Reading a minibinder interface, mutation by mutation

Target, a cytoplasmic protein: MRDNDPLVTNPELYTLIFENDRVRVLRYLDHPGDRTAPHSHPDSVMVTLSDFTRRITAGEREVEVDLPAGQARWVAAQQHAGENIGTSRTHSIFIELKEPQPAHLTTPIDTIGPTSH

Starting minibinder, 92 residues: GEEFSDEEEEIVRAAELLLQFFAVPRESDDEGEAAEAFLEDFEDASEAELEIVINVLEALAPFGVFPIAEVFIEKFREKLEEARRRRRRASS

Computed backbone of the complex, before any changes:
Amino acid sequence: MRDNDPLVTNPELYTLIFENDRVRVLRYLDHPGDRTAPHSHPDSVMVTLSDFTRRITAGEREVEVDLPAGQARWVAAQQHAGENIGTSRTHSIFIELKEPQPAHLTTPIDTIGPTSH
Amino acid sequence: GEEFSDEEEEIVRAAELLLQFFAVPRESDDEGEAAEAFLEDFEDASEAELEIVINVLEALAPFGVFPIAEVFIEKFREKLEEARRRRRRASS
Repeated sequence: MRDNDPLVTNPELYTLIFENDRVRVLRYLDHPGDRTAPHSHPDSVMVTLSDFTRRITAGEREVEVDLPAGQARWVAAQQHAGENIGTSRTHSIFIELKEPQPAHLTTPIDTIGPTSH
Repeated sequence: GEEFSDEEEEIVRAAELLLQFFAVPRESDDEGEAAEAFLEDFEDASEAELEIVINVLEALAPFGVFPIAEVFIEKFREKLEEARRRRRRASS
């Protein structure tokens, strides 16, 4: 089964920084107007390295996020695509978690990306 | 290749060092040595590096992935407050 790995689907935008048996860390970098192909993230923490504004879509749902640099935000496992709709580059790090999350921590953490109803 | 600001590269490097520390097996005999080495790597950390390391540790702490994270959060908060005090004195 294909899992829509960001490094396979968007190799020009995602770079592998570090990986071990607990985490995989990717750098994401784009410029205004850039778009990703759809891809999947496991549960992860996104660290913002620049101010950016993005449109994130999953199926027919979308949200716009406007985040300052220096944030660490939860990204629940999801499949999505993104577009830089701002005036600055998107520079961020994704810390992908390989271990299952403890059941008592699965919700209700705010997440980046479109939510299901 | 894209050129990054010195600040952006510092933040990326701080995140990489943090994750290398957390690569050490949980509850191993080596955990204390790795923690000490990690604190030494951040002895001269900038305010920006400290802020992002604290934010990452805080985001990860509820999930239990890095069980010693709260000890590091407290130590880094102390360093951050010292750095902020030095900046305020230098600007007065």

The site lay mainly on the target's strands, where F18, V23, V45, V47, L49, A72, W74, I93 and I95 formed a hydrophobic surface, accompanied by polar R22, R27, R89 and H91. The binder met it with helices 1 and 3 and nearby loops. All structures and changes in binding were computed, not measured. Each step modified the parent, meaning the best design so far.

1. E8F, F63L and F66Y versus the parent: advantage to the parent in predicted binding. Binder E8 had formed a salt bridge with target R89 and a hydrogen bond to H91. Binder F63 had rested against target W74, Q101, L105 and I109, while binder F66 had lacked a steady partner. The variant could not be placed reliably, and no single mutation could be blamed.

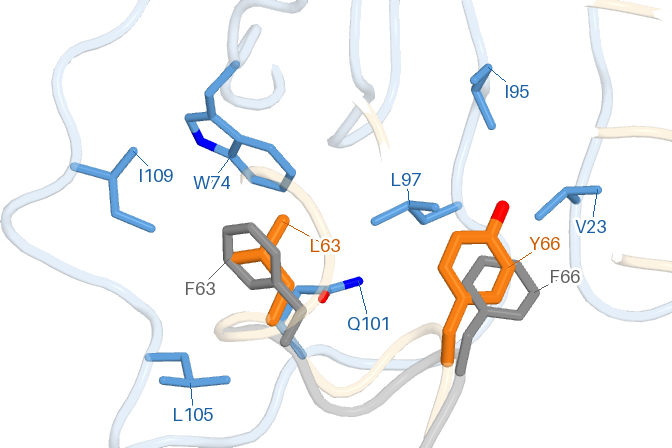
F63L and F66Y overlaid on the parent's pose near target V23, W74 and L97, with old side chains gray, new ones orange and target residues blue. In every panel, a dashed line is a polar contact in that particular model; the text follows the consensus of the predictions, so the two can differ.

2. A59L was predicted to stabilize the complex, and the variant became the parent. On helix 3, leucine kept alanine's contacts with target V45 and A72 and also reached R73, probably filling the hydrophobic surface better. Elsewhere, binder F22 gained target I95, while binder N55 lost its hydrogen bond to the backbone of target G70.

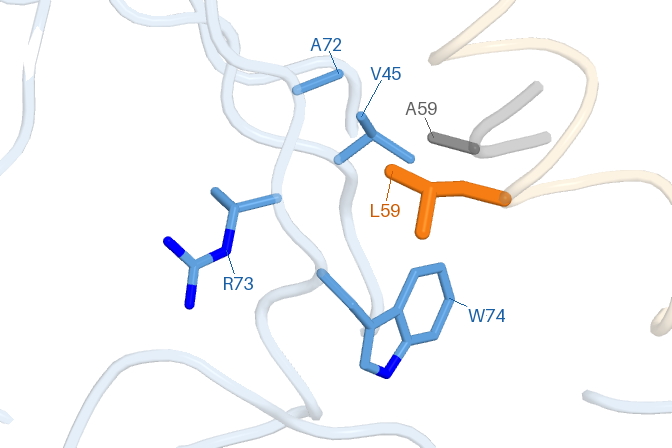
A59L with target V45, A72, R73 and W74.

3. F4M roughly matched the parent in modelled binding and was not kept. The loop phenylalanine had packed against target R89 and H91, which methionine only grazed. The ring's contacts apparently contributed little in this parent.

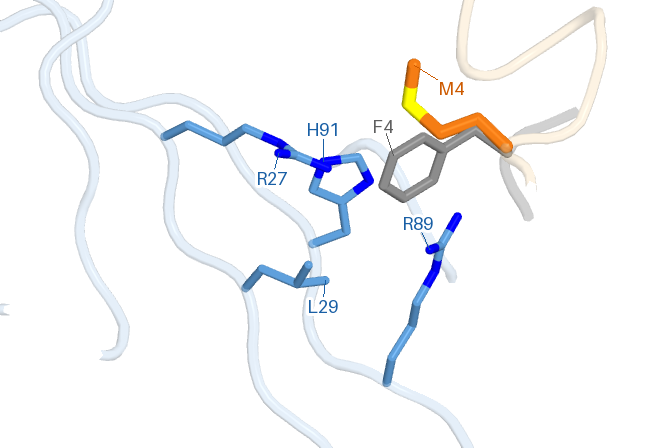
F4M with target R27, L29, R89 and H91.

4. I52T versus the parent: a large predicted advantage to the variant, which was carried forward. Isoleucine on helix 3 had touched target V47 and G70; the smaller, more polar threonine held no steady contact. The binder shifted, giving up some packing while its F4, E8 and E16 gained packing against target R27, H91 and F18, respectively. The benefit may have come from this repositioning, since threonine's own contacts did not explain it.

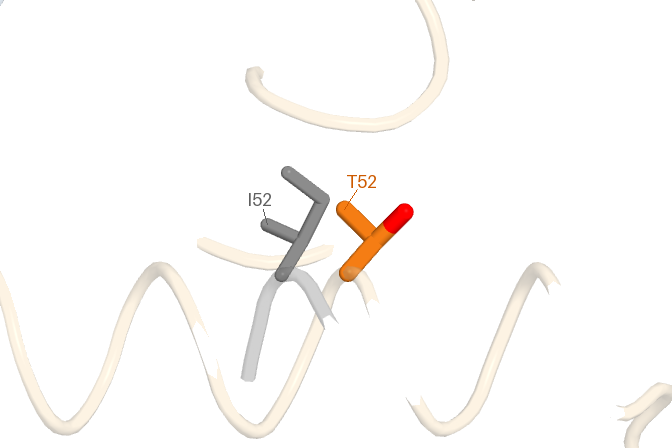
I52T, with the old binder overlaid on the new pose.

5. E16V was predicted to destabilize the complex greatly, so the parent stayed. Glutamate on helix 1 had lain against target F18, and with valine no dependable pose emerged. A hydrophobic replacement might seem suited to an aromatic partner, but valine is shorter and branches at its beta carbon, which may have suited both the contact and the helix poorly.

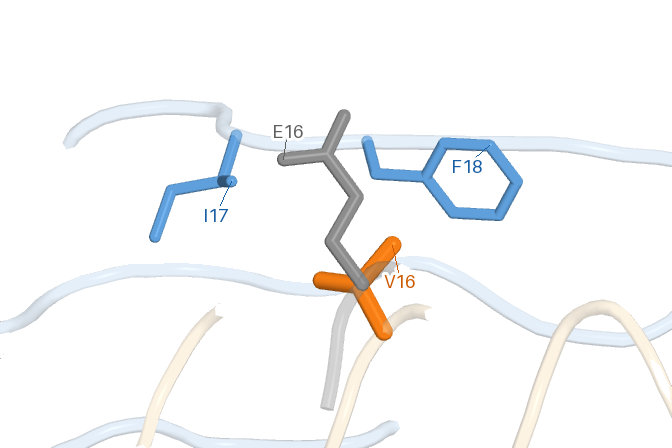
E16V with target I17 and F18.

6. F4M, E16I and P62S together fell far below the parent in predicted binding and were dropped. Binder F4 had contacted target R27, L29 and H91, and binder E16 target F18; P62, on helix 3, had no regular partner. The variant's placement was uncertain. Another beta-branched residue at position 16 was a plausible cause, though the mutations were not separated.

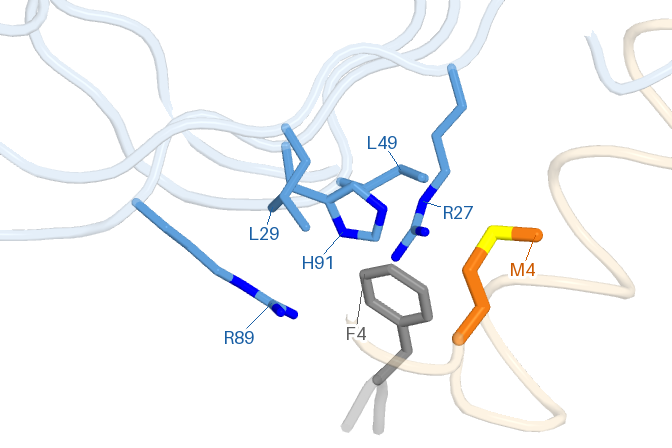
F4M with target R27, L29, L49, R89 and H91.

7. F63K versus the parent: a large advantage to the parent in computed binding. The helix 3 phenylalanine had covered target V45, A72, R73 and W74, with a backbone hydrogen bond to Q101. Lysine touched only W74 and Q101, the pose moved, and binder E8 lost its hold on target H91. A charged side chain probably fitted this largely nonpolar patch badly.

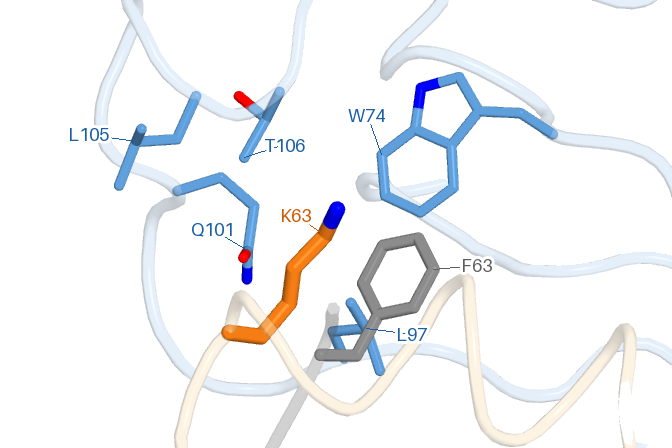
F63K near target W74, L97, Q101 and L105, with the old binder overlaid on the new pose.

8. V12I was predicted to destabilize the complex and was discarded. This helix 1 position exchanged target I17 for L49 and H91. Binder E2 gained a salt bridge to target R89, while binder L59 lost target G70. The contacts did not clearly explain the decline, a reminder that new contacts need not improve a design.

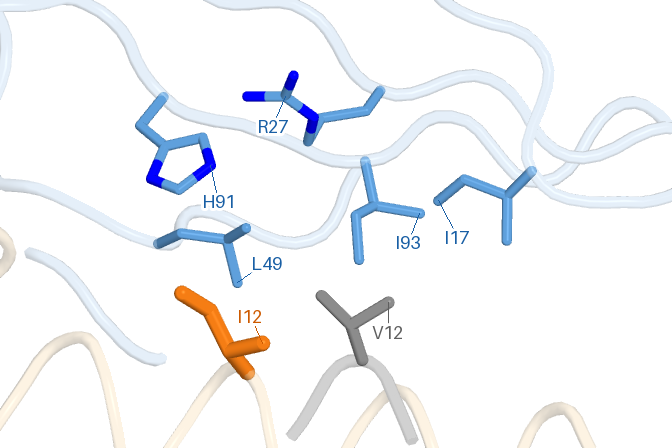
V12I with target I17, L49, H91 and I93.

9. L60R greatly underperformed the parent in modelled binding. Leucine on helix 3 had packed against target I95, and the arginine variant had no trustworthy pose. The likely cost was burying a long, charged side chain against a hydrophobic strand.

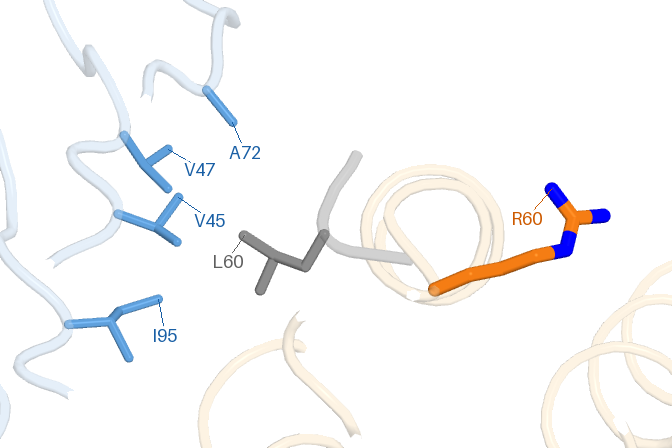
L60R overlaid on the parent's pose near target V45, V47, A72 and I95.

10. E8L versus the parent: advantage to the parent, by a wide predicted margin. On helix 1, glutamate had packed against target L49 and H91, hydrogen-bonded to H91 and paired with the charge of R89. Leucine could supply neither polar interaction, and the variant was not placed with confidence. This suggested that the carboxylate mattered, consistent with step 1.

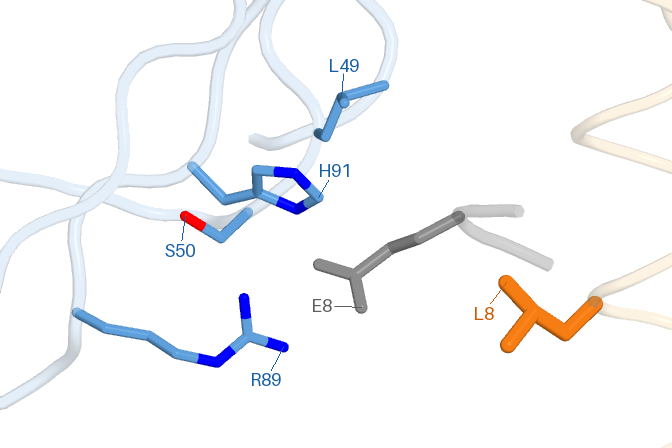
E8L overlaid on the parent's pose near target L49, S50, R89 and H91.

11. F63A strongly destabilized the modelled complex and was set aside. Alanine gave up the ring's packing against target V45, A72, R73 and W74, merely brushing Q101 and P102. The binder shifted, and its E16 lost target F18. Together with F63K, this pointed to a need for nonpolar bulk at position 63.

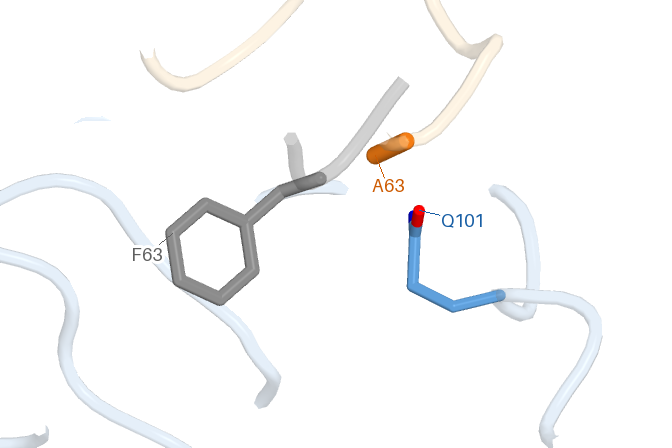
F63A near target Q101, with the old binder overlaid on the new pose.

12. A15I, P62N and F63L together outperformed the parent in predicted binding, and all were carried forward. On helix 1, A15 had scarcely reached target F18 and I93, whereas isoleucine packed against V47 and I93. Binder N62 lightly touched target L105, T107 and I109, where proline had made no lasting contact. Binder L63 kept target W74 and added I109, but lost the ring's other contacts. Binder T52 and N55 also engaged target G70. Better filling at position 15 may have helped, although no mutation was tested alone.

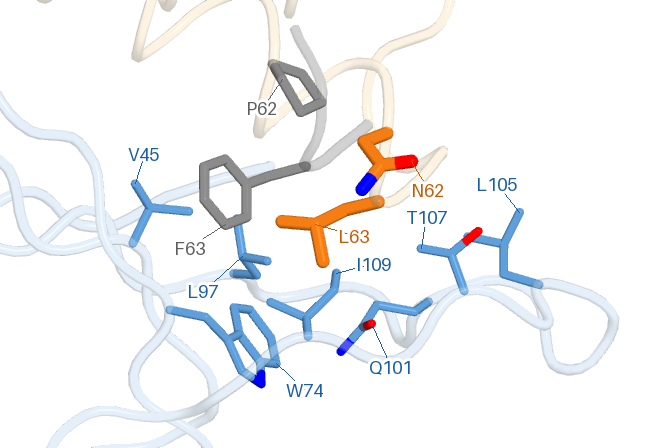
F63L and P62N with target W74, Q101, L105, T107 and I109.

13. V56A versus the parent: a large advantage to the parent in expected binding. Valine on helix 3 had sat against target V47, and no reliable pose was found with alanine. Removing two methyl groups probably left a gap in the hydrophobic interface.

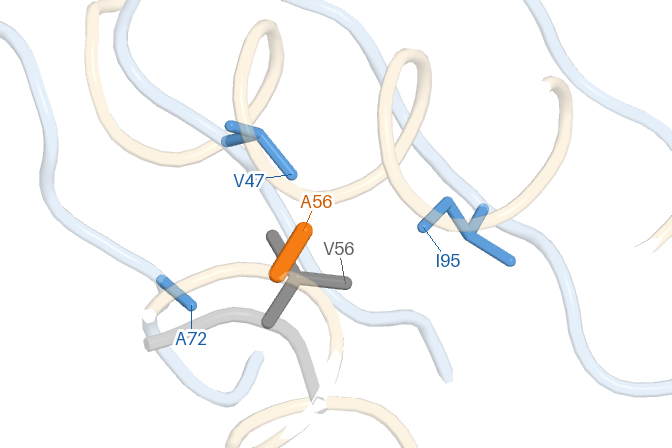
V56A overlaid on the parent's pose near target V47, A72 and I95.

14. V53I left the predicted stability of the complex about unchanged, and the parent stayed. Neither side chain at this helix 3 position made steady contact with the target, which probably explained the tolerance. Binder L63 gained a backbone hydrogen bond to target Q101 without evident benefit.

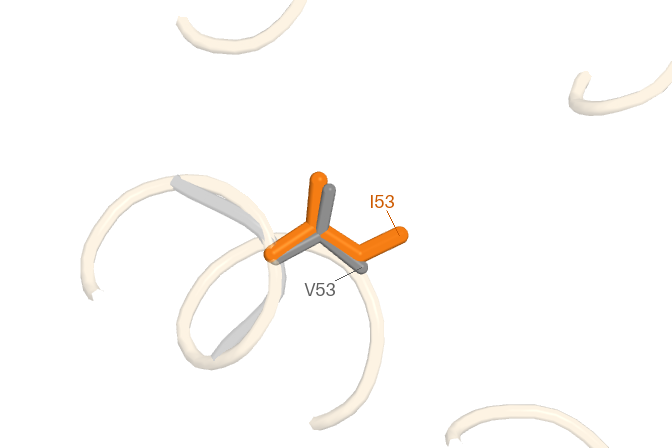
V53I on the binder.

15. A48L stood about level with the parent in computed binding and was not adopted. Alanine on helix 3 had no consistent partner, while leucine reached target A69. Meanwhile, binder F66 lost target V23. The added contact may have been too peripheral to matter, or offset by that loss.

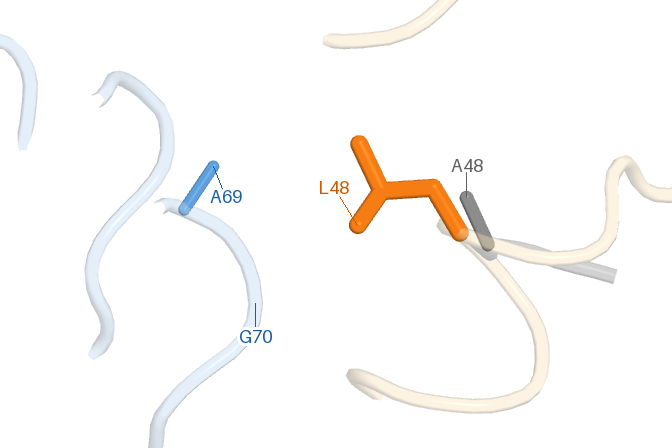
A48L with target A69 and G70.

16. L59Q versus the parent: advantage to the parent in predicted binding. Leucine had packed against target V45, A72, R73 and I109. Glutamine instead touched target Q71 and A72 and hydrogen-bonded to the backbone of G70 and A72. The pose shifted, and binder E3 and Q20 lost hydrogen bonds to target H31 and N20, although binder E2 gained contacts. The new polar bonds apparently did not repay the lost hydrophobic packing.

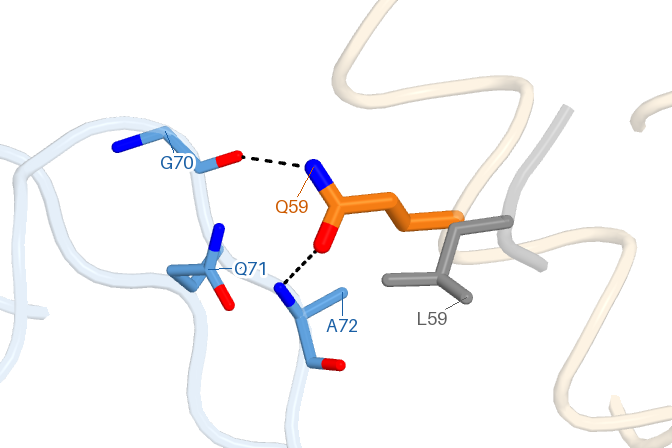
L59Q near target G70, Q71 and A72, with the old binder overlaid on the new pose.

The best design came from step 12. It carried A15I, I52T, A59L, P62N and F63L, and was predicted to bind far better than the start, with a confidently modelled interface.

Final sequence: GEEFSDEEEEIVRAIELLLQFFAVPRESDDEGEAAEAFLEDFEDASEAELETVINVLELLANLGVFPIAEVFIEKFREKLEEARRRRRRASS

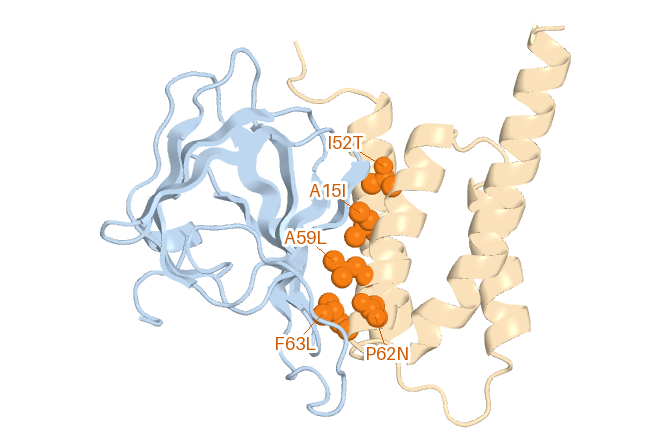
The whole final complex, with the target pale blue, the binder pale orange and side chains that differ from the start as orange spheres.

For this target, the predictions favored a hydrophobic face built from two helices. On helix 1, I11, I15 and L19 covered target L49, V47, I93, F18, V23 and I95. On helix 3, the preferred residues were valine at 56 against target V47, leucine at 59 against target V45 and A72, leucine over arginine at 60, and a bulky nonpolar residue at 63 against target W74.

The predictions also favored particular polar residues: glutamate at 8 for target R89 and H91, glutamate over valine at 16 beside target F18, and threonine over isoleucine at 52. They argued against positive charge at 60 or 63, alanine at 56 or 63, glutamine at 59, isoleucine at 12 and hydrophobic replacements at 8. The single mutations tried at 4, 48 and 53 made little predicted difference.